Scientist: The target is a bacterial phosphoribosyl-AMP cyclohydrolase: MTLDFAKGNGLIPAIVQDADNGEVLMLGYMNEESLKKTLETGLATYWSRSRQELWCKGETSGHFQHVQEIRYDCDEDTLLVKVHQDGAACHTGHRSCFYRVLEEMEWKN

The starting nanobody is: QLQLVESGGGLVQAGGSMRLSCAASRNVYFFSIGWHRQAPGKQRELVAKINSRGTDYADSVKGRFTISRDNTKNTVYLQMNSLKVEDTAVYYCAATFSYFGLEYWGQGTQVTVSS

Modelled complex:
């Protein structure tokens, strides 16, 4: 395994994709410990920089991400994590966290 | 955690065939999956392994044993043909991810080959 955790100061971004329909669900970050935990449990587990701890998606909401496949990119510094997603991936209730469209903000008085 | 359960062992006459199954509690795509065996008084030895790159076999079983997997059923099989008395052993299924030192074992299934 040749993943470049050092480039990101111990972290690798993980693009999370719906294994069934191809939808990009979210972006998380993994360190070696969270990747190991992901393999141990089969449930996507991330590292929270703000909380300085492992974060297994779904522990509170029940919206787990059951990992089907993990790929990494040509530079070995980004993961593609394909999952069967229980319920919504976003804490807002949306299936995907990428539900907002970039657009010019309306001017408010 | 990953759980592995072997089945399909038993008594068989020399020259016969038997298929072992290793049922995993979840997707094992990431792991190297191997069948190991331990005969009485001997050390456990790798018999066959399968990963995403292919299969490999111990010399003593080449041409007689075939490992395969069905990812839709999270199951790995060992087809054993032309069985010999020296194939008598407890057969274990194992899943490994060496980089992290991860190793999961089943409880084993007895295979007894009678002459």
């Amino acid at each position: 395994m040749t993943l470049d955790f050092a480039k990101g100061n111990g972290l690798i971004p993980a693009i999370v994709q719906d294994a069934d329909n191809g939808e990009v669900l979210m972006l998380g970050y993994m360190n070696e410990e969270s990747l190991k935990k992901t393999l141990e449990t089969g449930l996507a587990t991330y590292w929270s920089r703000s909380r300085q701890e492992l974060w297994c998606k779904g522990e509170t909401s029940g919206h787990f991400q059951h990992v089907q496949e993990i790929r990494y990119d040509c530079d070995e510094d980004t993961l593609l994590v394909k999952v069967h997603q229980d319920g919504a991936a976003c804490h807002t209730g949306h299936r995907s966290c990428f539900y907002r469209v970039l657009e010019e903000m309306e001017w408010k008085n | 955690q990953l759980q592995l359960v072997e089945s399909g062992g038993g008594l068989v006459q020399a020259g016969g065939s038997m298929r072992l199954s290793c049922a995993a509690s979840r997707n094992v795509y990431f792991f190297s999956i191997g069948w190991h065996r331990q005969a009485p008084g001997k050390q456990r030895e790798l018999v066959a392994k399968i990963n995403s790159r292919g299969t490999d076999y111990a010399d003593s079983v080449k041409g007689r044993f075939t490992i395969s997997r069905d990812n839709t059923k999270n199951t790995v099989y060992l087809q054993m043909n032309s069985l010999k008395v020296e194939d008598t052993a407890v057969y274990y299924c194992a899943a490994t991810f060496s980089y992290f030192g991860l190793e999961y074992w089943g409880q084993g299934t007895q295979v007894t080959v009678s002459s």

How does it sit?

Colleague: The structures and binding effects are computed, not measured, and may be mistaken. Numbering runs sequentially along each chain. In the binder's CDR1, R26 hydrogen-bonds to the backbone of target L39, E40 and T41, N27 bonds to that of target Q68, and F30 rests against target L39, V67, E69 and I70. In CDR3, F97, Y99, F100 and L102 cover target M1 and the helix face from E32 to E40.

Scientist: True or false: F30Y would boost affinity.

Colleague: False; predicted affinity stays about level, so F30 stays. Tyrosine keeps target L39 and V67 but loses E69 and I70, suggesting that the ring gains little from those two.

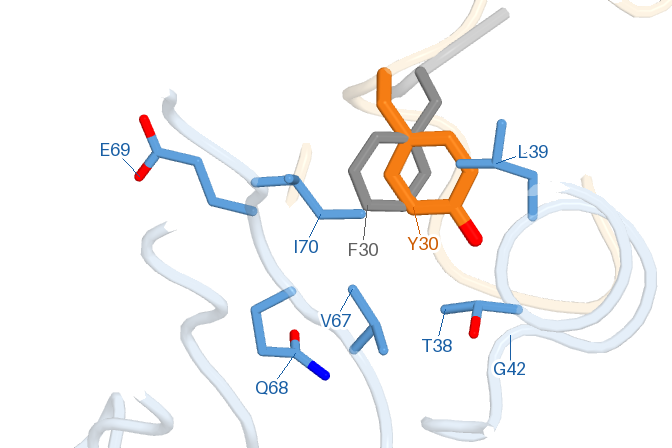
F30Y near target L39, V67, E69 and I70, with the old side chain gray, the new one orange and target residues blue. In every panel, a dashed line is a polar contact in that particular model; the text goes by what most predictions agree on, which may be fewer bonds.

Scientist: I'm deciding whether to order Y104H. Does it bind better or worse than the working design?

Colleague: Worse; predicted binding drops. This CDR3 tyrosine only grazes target E40, and histidine makes no lasting contact. So small a change doesn't explain the loss.

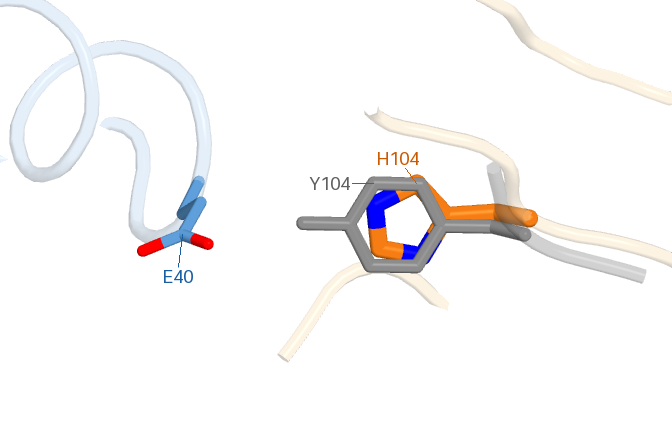
Y104H beside target E40.

Scientist: Identify the impact of F30V on binding strength.

Colleague: Predicted strength increases, and V30 enters the working design. Valine gives up target V67 but still meets L39, E69 and I70. A compact side chain may fit more comfortably than a ring between the target's helix and strand.

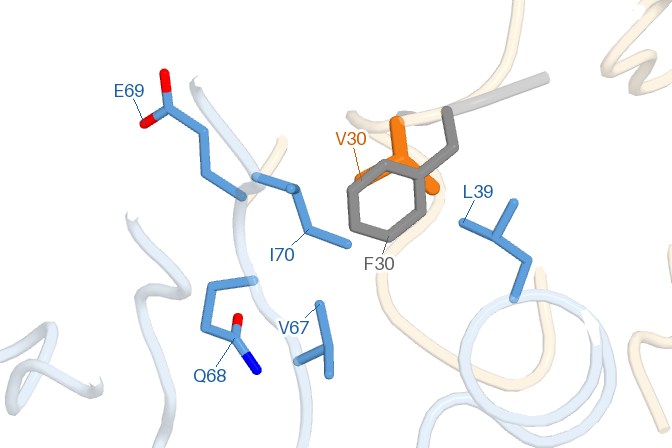
F30V with target L39, V67, E69 and I70.

Scientist: True or false: R26N would raise affinity.

Colleague: False; computed affinity goes down. Arginine bonds to the backbone of target L39, E40 and T41 while lying against T41 and G42. Asparagine keeps only the T41 bond, probably because it is too short to span this helix end.

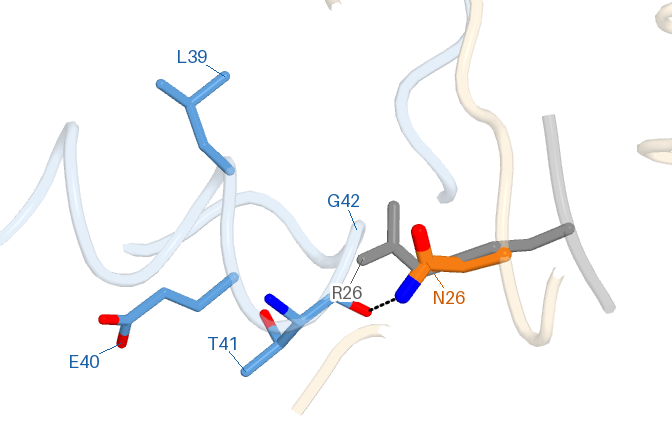
R26N with target L39, E40, T41 and G42.

Scientist: Would V30N bind better or worse?

Colleague: Better; modelled binding improves, and N30 is carried forward. Valine's packing on target L39, E69 and I70 narrows to I70, but asparagine adds a hydrogen bond to that residue's backbone. Meanwhile, binder F31 gains contact with target L39 and binder L102 loses it. Satisfying the strand's polar backbone plausibly helps, though the repacking may contribute.

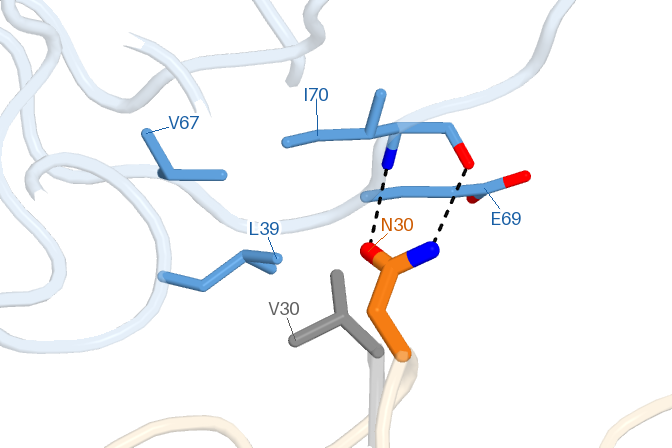
V30N with target L39, V67, E69 and I70.

Scientist: What does N27R do to binding strength?

Colleague: It is essentially unaffected in the prediction, so N27 remains. This CDR1 asparagine touches and hydrogen-bonds to target Q68, whereas arginine only touches it. That bond appears dispensable.

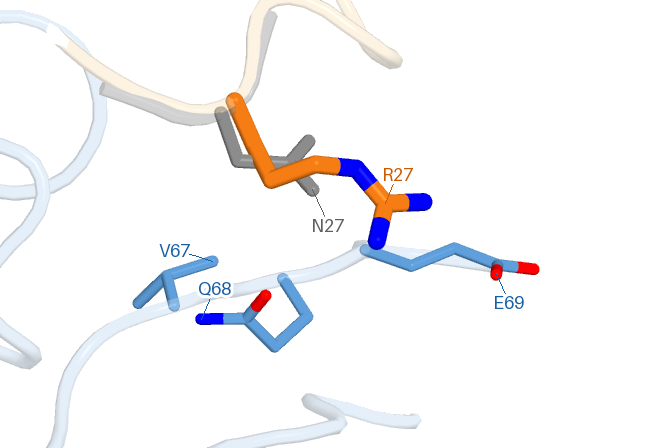
N27R beside target V67, Q68 and E69.

Scientist: True or false: L102W would boost affinity.

Colleague: False; predicted affinity falls sharply. This CDR3 leucine rests on target E40. Tryptophan may be too bulky there, but the variant has no reliable placement from which to judge.

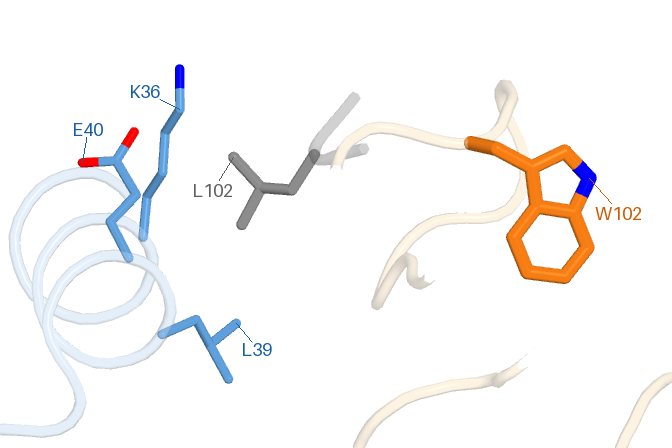
L102W laid onto the earlier design's pose, near target K36, L39 and E40.

Scientist: If I order F97M, should I expect better or worse binding?

Colleague: Expect far worse. The CDR3 phenylalanine sits against target M1 and L39; with methionine, the binder's position becomes uncertain. Both are hydrophobic, so the ring's rigid, flat shape may be what matters.

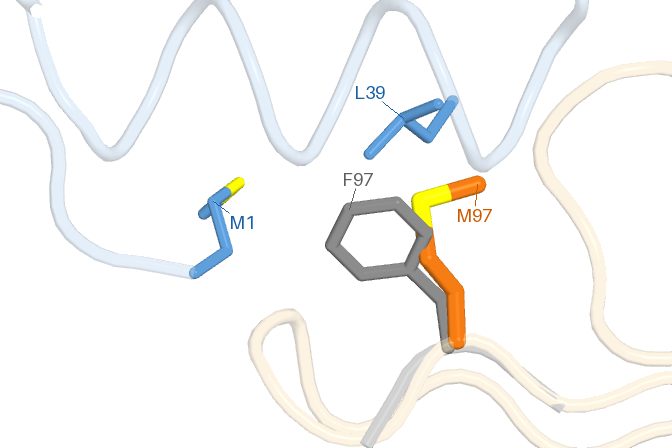
F97M laid onto the earlier design's pose, near target M1 and L39.

Scientist: Identify the impact of Y99M.

Colleague: Computed binding strength decreases. Methionine preserves this CDR3 position's contact with target M1 but loses both the packing and the hydrogen bond with E32. Tyrosine seems suited to both neighbours, offering a ring to the methionine and a hydroxyl to the carboxylate.

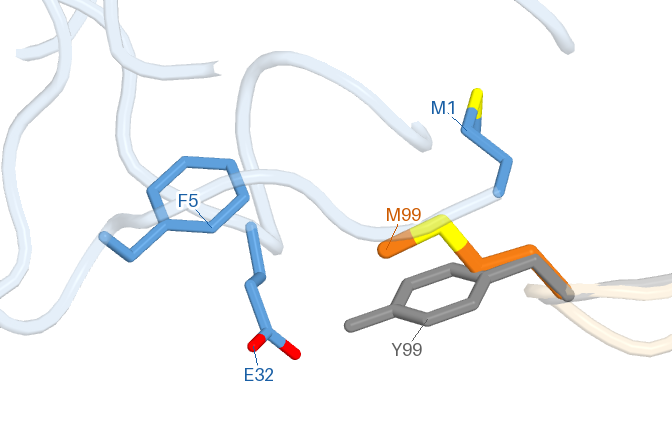
Y99M with target M1, F5 and E32.

Scientist: True or false: V28I would improve affinity.

Colleague: False; modelled affinity drops steeply, and the binder shifts on the target. Neither side chain holds a stable target contact, so contacts don't explain this step. The extra bulk might disturb the shape of CDR1.

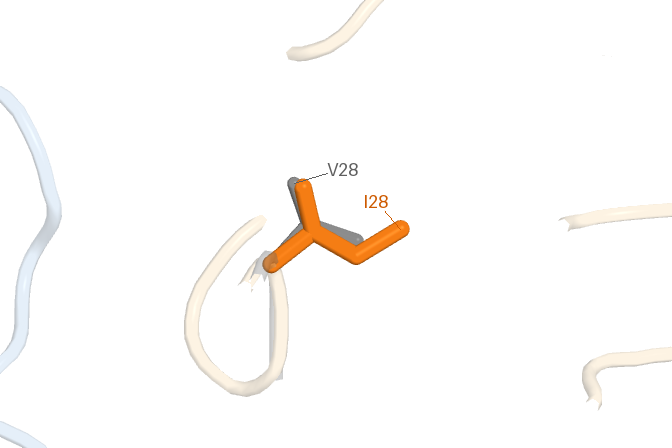
V28I with the old binder laid onto the new pose and no target residue close enough to draw.

Scientist: Is F97H better or worse than the working design?

Colleague: Far worse for predicted binding. Phenylalanine covers target M1 and L39, while the histidine variant finds no dependable pose. A ring alone apparently isn't enough: histidine is smaller and more polar, a likely mismatch for these greasy neighbours.

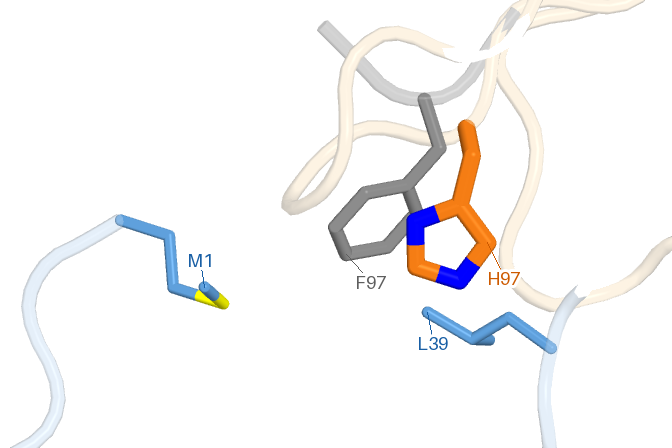
F97H laid onto the earlier design's pose, beside target M1 and L39.

Scientist: How does F100L affect binding strength?

Colleague: Predicted strength decreases greatly. In CDR3, F100 spans target E32, L35, K36 and L39; leucine reaches only L35. Binder Y99 also loses its packing against target E32, although binder L102 picks up target L39. The broad ring probably seats the loop across successive helix turns.

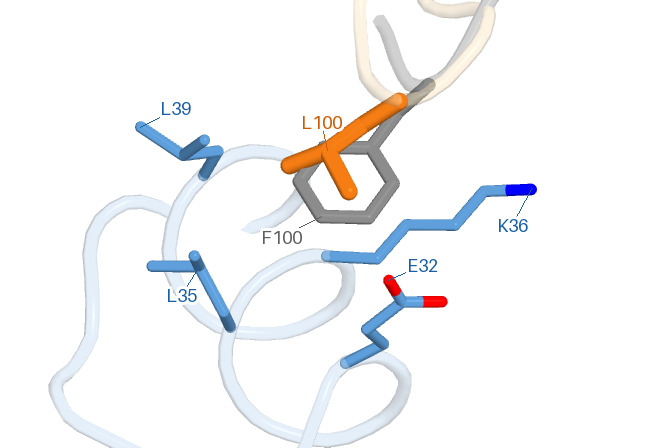
F100L with target E32, L35, K36 and L39.

Scientist: True or false: R26T would boost affinity.

Colleague: False; computed affinity is far lower. Arginine in the working design bonds to the backbone of target L39 and E40 and lies along T41 and G42. The threonine variant cannot be placed with confidence. As with asparagine, lost reach and positive charge are plausible causes, since the exposed carbonyls at a helix end suit arginine.

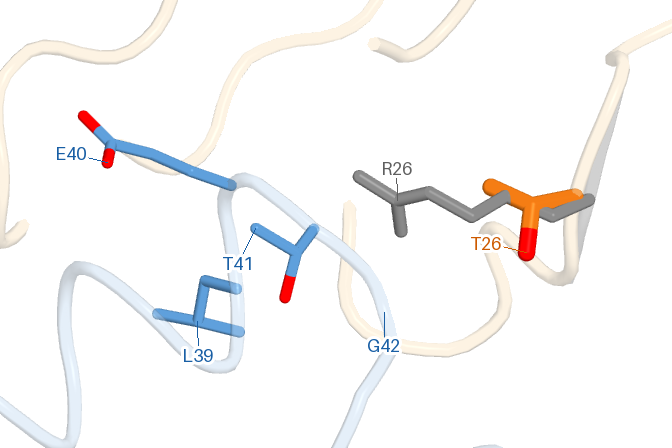
R26T laid onto the earlier design's pose, near target L39 through G42.

Scientist: I'm considering L102F. Better or worse?

Colleague: Worse; predicted binding drops. Leucine touches target E40, and phenylalanine adds K36 and L39, but binder F31 loses its hold on target L39. The ring may compete for that surface, so a wider footprint needn't help.

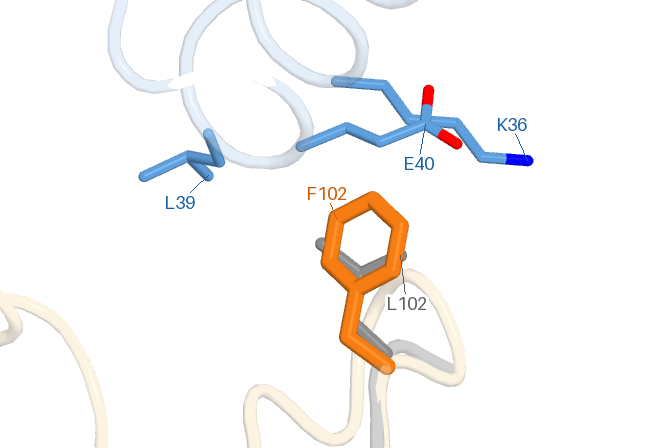
L102F with target K36, L39 and E40.

Scientist: Identify the impact of F97V.

Colleague: Modelled binding strength decreases sharply, and no trustworthy pose emerges. Valine is probably too short to replace phenylalanine against target M1 and L39. Together with methionine and histidine, it suggests a need for a large, nonpolar ring.

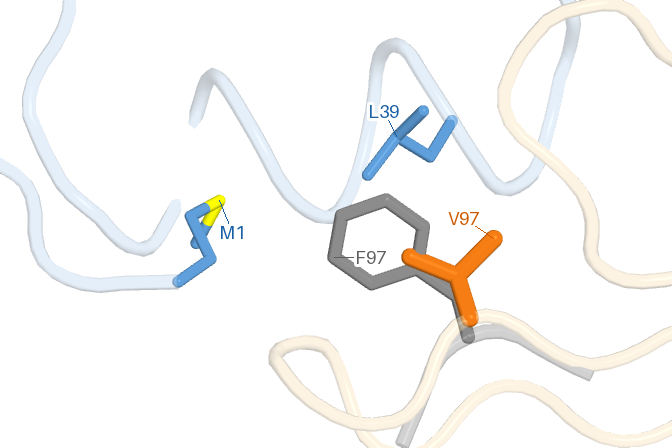
F97V laid onto the earlier design's pose, with target M1 and L39.

Scientist: True or false: F100H would raise affinity.

Colleague: False; predicted affinity plunges. Phenylalanine lies across target E32, L35, K36 and L39, whereas the variant's placement is unresolved. Like leucine, histidine may offer too little flat, nonpolar surface.

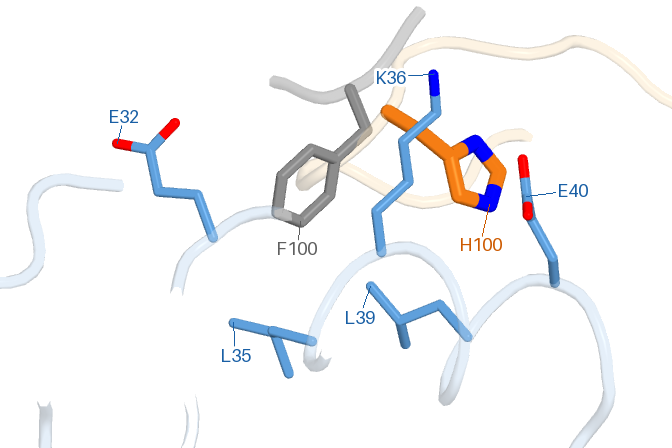
F100H laid onto the earlier design's pose, near target E32, L35, K36 and L39.

Scientist: Which design comes out best overall?

Colleague: The one carrying the single mutation F30N, reached through F30V and then V30N. It is predicted to bind far better than the start, with a confidently modelled interface.

Its sequence is: QLQLVESGGGLVQAGGSMRLSCAASRNVYNFSIGWHRQAPGKQRELVAKINSRGTDYADSVKGRFTISRDNTKNTVYLQMNSLKVEDTAVYYCAATFSYFGLEYWGQGTQVTVSS

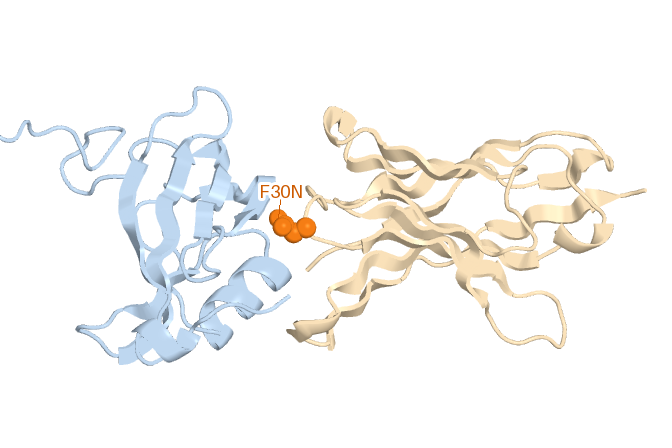
The whole final complex, with the target pale blue, the binder pale orange and the F30N side chain as orange spheres.

Scientist: What does this target want from a binder?

Colleague: The predictions favor aromatic packing from CDR3: F97 against target M1 and L39, F100 across the helix, and Y99 touching target M1 while hydrogen-bonding to E32. From CDR1 they favor backbone hydrogen bonds, with long R26 at the helix end and compact, polar N30 at target I70. Binder Y29 and F31 add packing on target E69 and L39 respectively, and binder position 27 tolerates arginine.

In the binder, they argue against shortening R26, swapping the CDR3 aromatics for histidine or nonaromatic residues, putting a bulky ring at 102, or enlarging V28 to isoleucine, even though that position makes no lasting target contact.